# Refining a minibinder against a Bacillaceae proteinase inhibitor

The starting design is a 68-residue minibinder that sets three strands and their loops against an intracellular proteinase inhibitor from Bacillaceae. All structures and outcomes here come from computational prediction of the interface, not from measurement.

Target sequence: MKDNGKKLRKVNGSVNPNHRQELKTSLIKKEDPNEITFIYEVQNIGNEDIFLQFPSAKIYDYELFTNKGKLVYRYSDGKMFAQVIKNVMLPARKSLHFTTETLPPLDKGQYSIIMWIAARGMDSHKEKLNFTID

Starting design: MIFEYFYDEELTEEEIIEKMKKEEGYELVDAEVQEDEDDEEYSVAFAIYKINDNSYYLAAFEFKKKED

This is the structural model for those sequences.
């Protein structure tokens, strides 16, 4: 009988931080006429497949700050994520994309976003982008 | 685009997969439904879409699972 919910009870993800050095990340803004979203990309620029482990259903998180550095929104605040483990193999030279939902309503002004994926070992791959609400 | 969850109605595995196919303009190339051991009302569906030969998109959808 196979366990349908594959929980990695003892696995703490990758223990080799050098594999994370072969990940290139970026963040871009996508504007449609009525909404703003952001796309985080992680590319495996190496020659070996890289294993990404997500310890819950939280795939990404992001934080929005005013131009004075005040936190005004965090995606994960007030949310509950299923306690499941998802393992994704990112093949050599391939990319994964992660797109936000439409941002919350914001007053006009200048902001920054910091976004990251919640896979283990991605602390050094947070991406920041400045943007304006007109 | 990522749904956080569908809570207005219960869905079977087939129904959540069909919704995932319609939700993105990309080809769905992998889907996996997992149960949340700590929350008996909700399940999570993971989806991988192919954007092109080199780029993929991972999404997760939480939903109320209808018993089959």

In the binder's third strand, Y56 pairs its backbone with target S95 and H97, and L58 sits among target F54, I59, V88 and F98. In the second, V44 and F46 cover target V84. In the first, E32 forms a salt bridge with target K86. Each step makes replacements in the best design so far, and only improvements are carried forward.

## 1. E35D/E62K

Against the target, the E35D/E62K form is predicted to perform on a par with the starting design, which stays in place. Binder position 35 remains at the fringe, and position 62 loses a faint contact with target A82. Neither acid has much contact to lose, which may explain why even a charge reversal is tolerated.

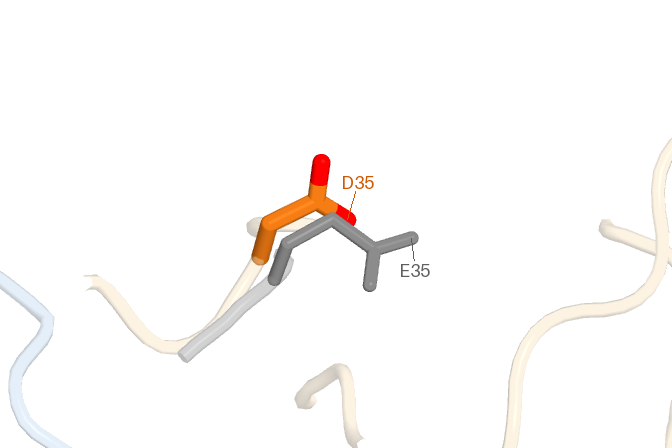
E35D, with the old side chain gray and the new one orange; target residues, blue in close-ups, are too distant to appear here. These views use one predicted model apiece and draw its polar contacts as dashes; the text goes by what most predictions agree on, which may be fewer bonds.

## 2. D36T/V44F

Introducing D36T/V44F is expected to lower binding sharply. Binder D36 normally hydrogen-bonds to the backbone of target Q83, and V44 fits against target A57 and V84. The variant cannot be placed reliably. Crowding by phenylalanine or loss of the hydrogen bond could be responsible.

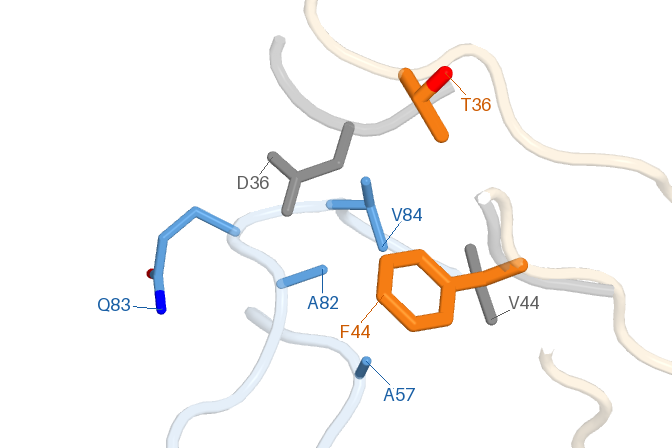
D36T/V44F with target A57, A82, Q83 and V84.

## 3. F46Y/L58Y

For the F46Y/L58Y variant, predicted affinity falls steeply. Binder F46 lies against target V84 and K86, and L58 occupies a hydrophobic patch. With two tyrosines, no dependable binding mode emerges, perhaps because their hydroxyls would be buried without partners.

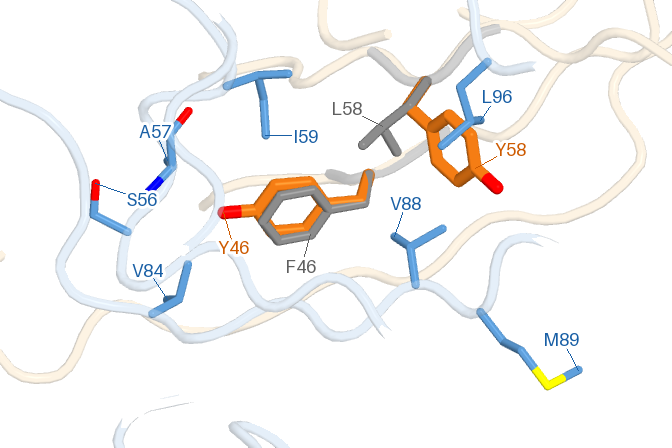
F46Y/L58Y laid onto the earlier pose, with target residues including I59, V84, V88 and L96.

## 4. F46E/E62G

With F46E/E62G, the binder is modelled to bind far less readily, and its position becomes uncertain. Glutamate puts a charge where a ring covered target V84, while glycine removes the side chain near target A82 and may loosen the binder's strand. Either could contribute.

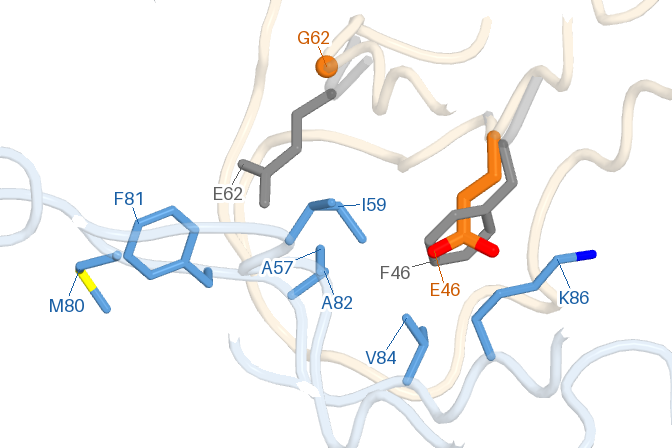
F46E/E62G laid onto the earlier pose, with target residues including A57, A82, V84 and K86.

## 5. E62I

The complex bearing E62I is likely looser than the starting one. Binder E62 only grazes target A82, and the variant has no reliable placement, so contacts explain little. Since lysine is tolerated in step 1, this site may prefer a long, flexible, polar side chain to a branched hydrophobic one.

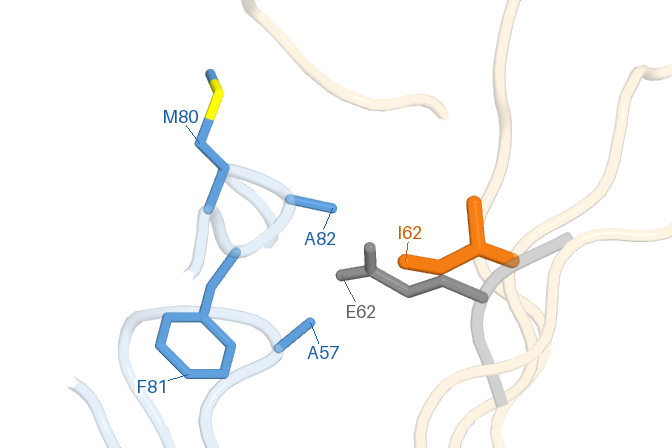
E62I with target A57, M80, F81 and A82.

## 6. E35P

E35P likely favors complex formation, and it is carried forward. The proline, in the first strand, only brushes target Q83 and V84, but binder E37 now rests against target Q83. Proline restricts the backbone, so it may help by positioning the following loop.

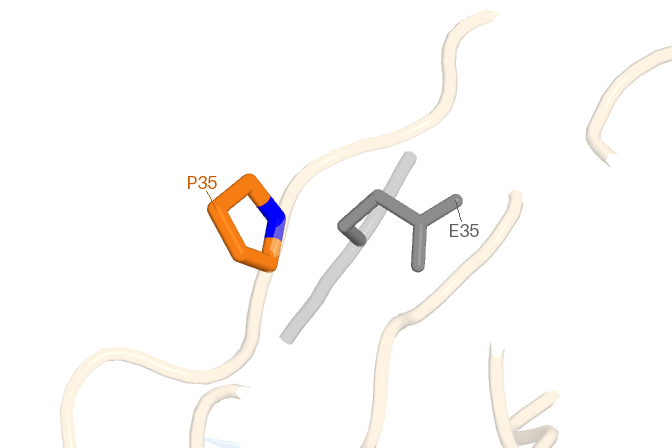
E35P, with no target residue near enough to be drawn.

## 7. N54D/L58F

The N54D/L58F form is predicted to outperform the best design so far, and both replacements are kept. At binder loop position 54, a hydrogen bond to target K94 becomes a salt bridge. Binder F58 retains leucine's contacts, reaches target K86 and L96, and adds a backbone hydrogen bond with target H97. Charge pairing and fuller hydrophobic packing are both plausible gains, though their shares cannot be separated.

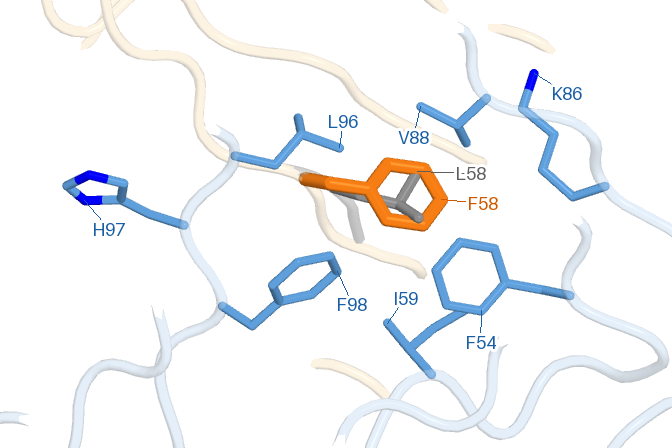
L58F with target F54, I59, K86, V88, L96, H97 and F98.

## 8. M1E/E37M

Introducing M1E/E37M is expected to leave binding intact, and the pair is not kept. Binder residue 1 still skims target E101. Binder residue 37 keeps its packing and backbone hydrogen bond with target Q83, a bond that requires no particular side chain.

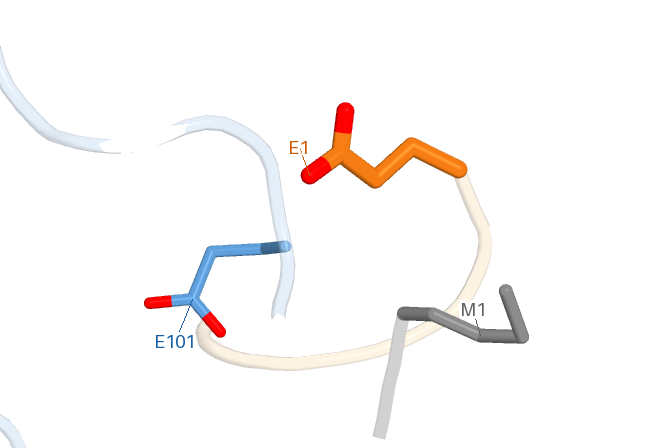
M1E near target E101, with the old binder laid onto the new pose.

## 9. F46N/E62H

For F46N/E62H, computed affinity drops greatly, and no trustworthy arrangement is found. In the best design so far, binder E62 now contacts target A57 and A82 and hydrogen-bonds to the latter's backbone. Histidine may disrupt this, while asparagine at binder position 46 offers target V84 little nonpolar surface.

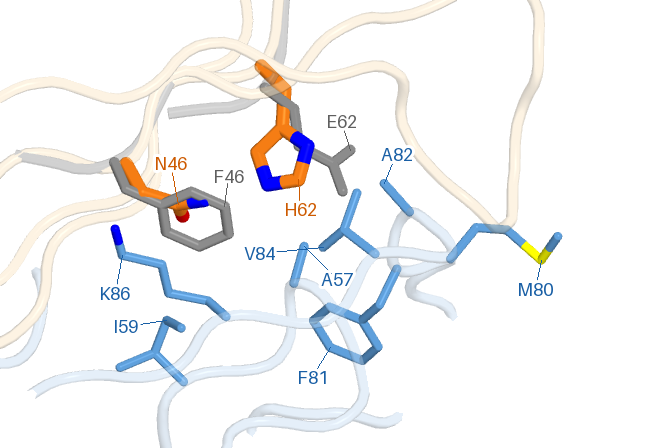
F46N/E62H laid onto the earlier pose, with target residues including A57, A82, V84 and K86.

## 10. D53G/F58Y

Carrying D53G/F58Y, the binder is predicted to bind much less readily and cannot be positioned with confidence. Glycine may slacken the binder loop whose backbone bonds to target K94. Tyrosine brings a hydroxyl to the hydrophobic patch around binder position 58, as in step 3, though neither step tests it alone.

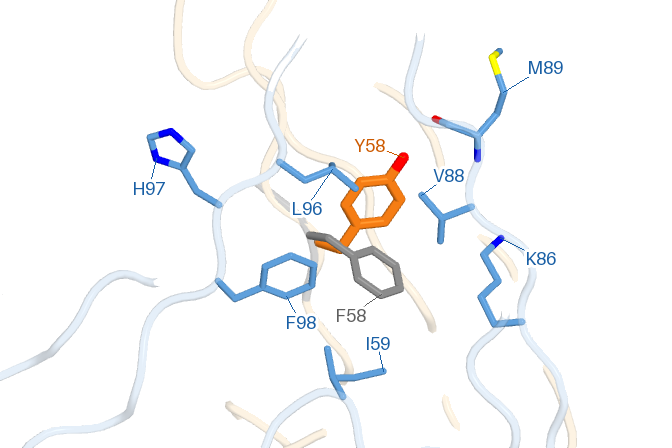
F58Y laid onto the earlier pose, with target residues including I59, V88, L96 and F98.

## 11. D38Y

The complex with D38Y is likely no different in strength, so the aspartate stays. Both side chains lean on target Q83, and the larger ring finds no additional partner from this loop.

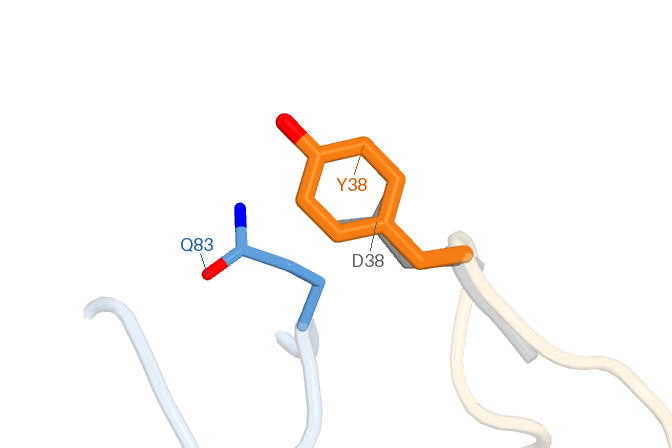
D38Y with target Q83.

## 12. E37F

E37F likely leaves complex formation unaffected and is not adopted. Like glutamate and methionine, phenylalanine contacts target Q83 and preserves the backbone hydrogen bond. The main chain seems to matter most here.

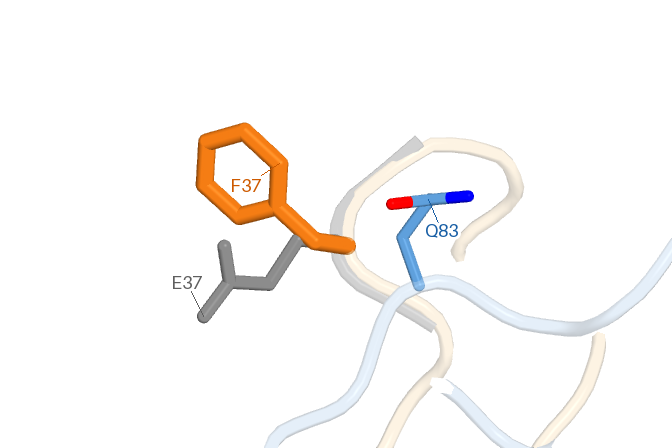
E37F with target Q83.

## 13. I51V/E62I

The I51V/E62I form is computed to perform far worse than the best design so far. The shorter valine loses steady contact with target H97. Isoleucine at binder position 62 gives up the packing on target A57 and A82, along with the hydrogen bond. E62I is already unfavorable alone in step 5, and I51V may add to the cost.

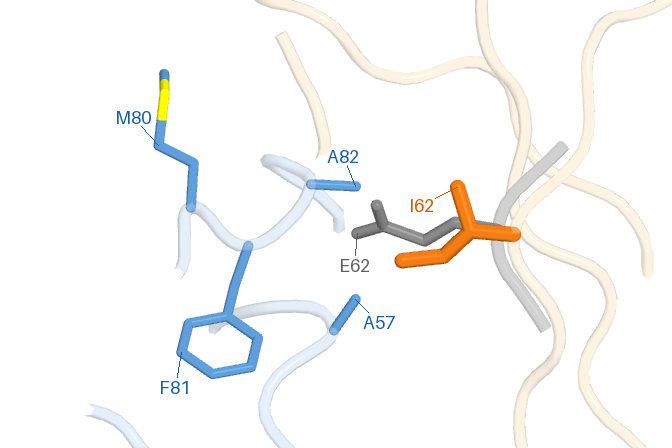
E62I with target A57, M80, F81 and A82.

## 14. P35R/F46H

Introducing P35R/F46H is predicted to weaken binding severely, leaving the binder's placement unresolved. Arginine removes the helpful proline, and histidine sets a smaller, more polar ring where phenylalanine met target V84 and K86. Both may matter.

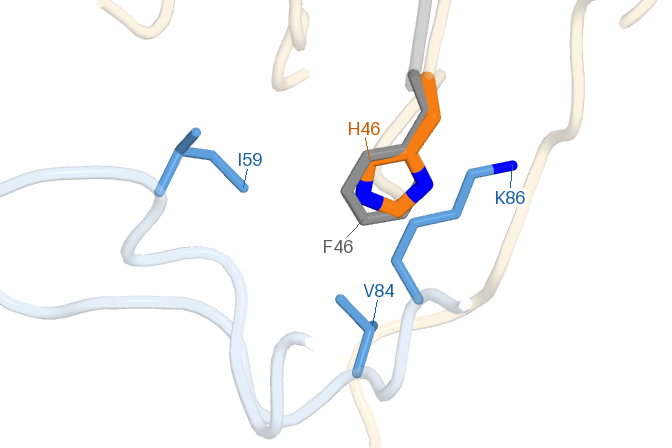
F46H with target I59, V84 and K86.

## 15. I51L/Y57N

For the I51L/Y57N variant, predicted affinity rises, and both replacements are carried forward. Binder L51 maintains contact with target H97. Binder Y57 lay across target H97, F98 and T99, whereas N57 touches H97 and hydrogen-bonds to T99. Elsewhere, binder F3 gains contact with target T99, and binder V44 with target A82. A compact polar residue may let the surfaces settle closer, but neither replacement is tested separately.

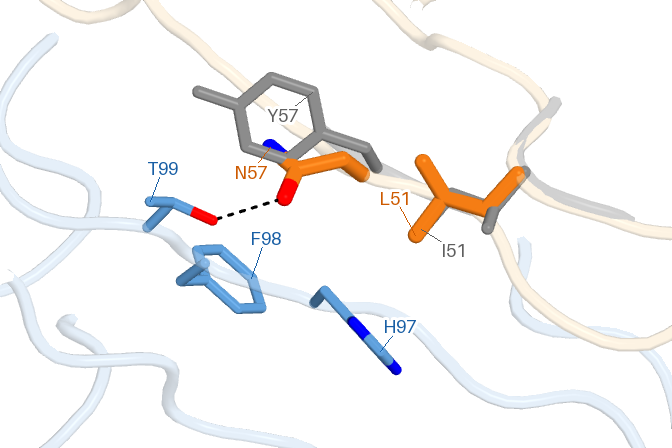
I51L/Y57N with target H97, F98 and T99.

## 16. F3H/E37M

With F3H/E37M, the binder is expected to bind less readily. Binder residue 3 moves from target T99 to target F81, while M37 keeps its backbone bond and adds packing against target Q83 and V84. The earlier tolerance at position 37 points tentatively to F3H as the cause.

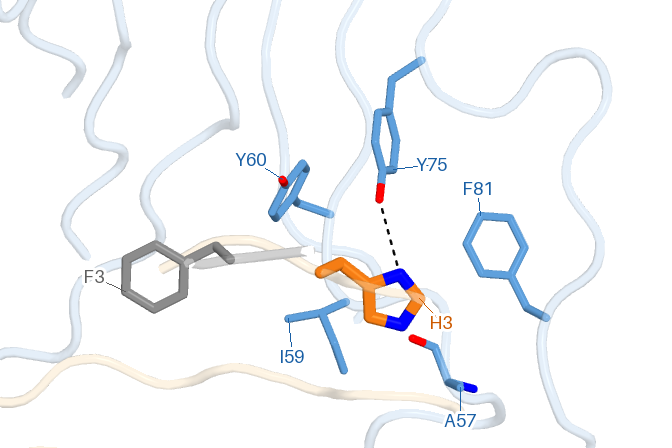
F3H with target A57, I59, Y60, Y75 and F81, the old binder laid onto the new pose.

## 17. M1E

The complex bearing M1E is likely looser than that of the best design so far. Neither methionine nor glutamate holds a steady target contact, so contacts do not explain this. The same replacement appears harmless beside E37M in step 8, suggesting that context matters.

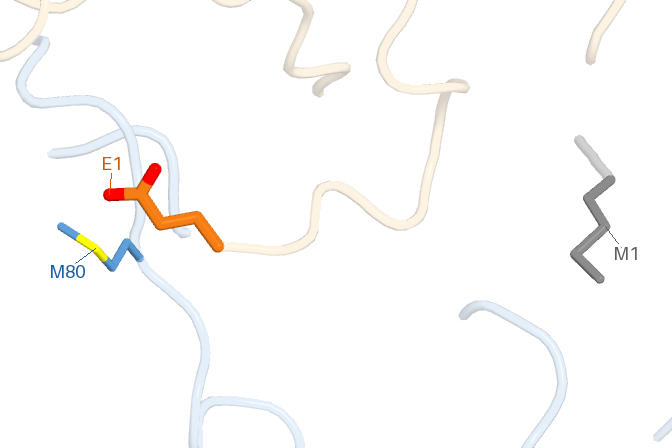
M1E near target M80, with the old binder laid onto the new pose.

## 18. F3H

F3H alone likely disfavors complex formation. Histidine hydrogen-bonds to target Y75 but abandons phenylalanine's packing against target T99. The new bond apparently fails to repay that loss, consistent with step 16.

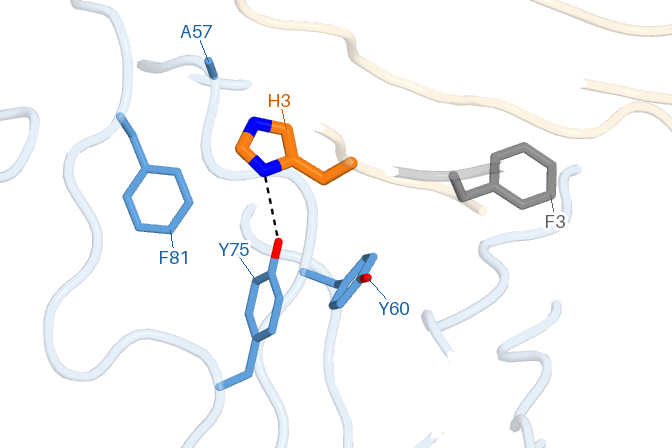
F3H with target A57, Y60, Y75 and F81, the old binder laid onto the new pose.

## The resulting design

The best design overall comes from step 15 and carries E35P/I51L/N54D/Y57N/L58F. It is predicted to bind far better than the start, with a confidently modelled interface.

Final sequence: MIFEYFYDEELTEEEIIEKMKKEEGYELVDAEVQPDEDDEEYSVAFAIYKLNDDSYNFAAFEFKKKED

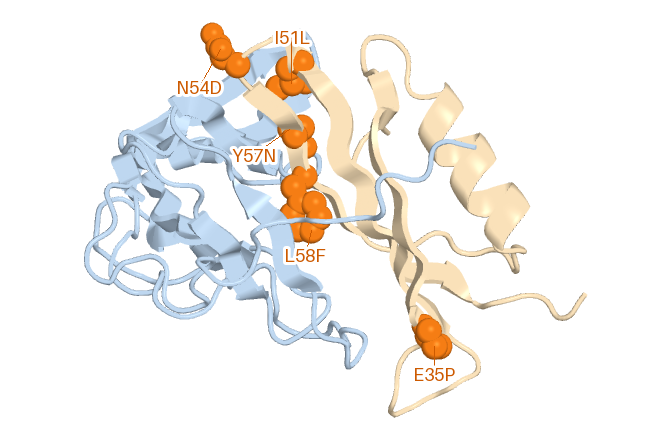
The final complex, with the target pale blue, the binder pale orange and side chains that differ from the start as orange spheres.

## What this target wants

The predictions favor a binder strand that pairs with the backbone of target S95 and H97 and places F58 in the patch formed by target F54, I59, V88, L96 and F98. They also favor keeping binder V44 and F46 as nonpolar cover for target V84. Every variant with a more polar residue at 46, tyrosine at 58 or phenylalanine at 44 fares far worse, although each carries a second replacement.

Around this core, the favored design pairs acidic E32 and D54 with target K86 and K94, sets L51 against target H97, and meets target T99 with N57 and F3. Proline is preferred at binder position 35, and a long polar side chain appears to suit 62. The predictions argue against isoleucine at 62, histidine at 3 and, in the final design, glutamate at 1, while aromatic rings at 37 or 38 bring no expected gain.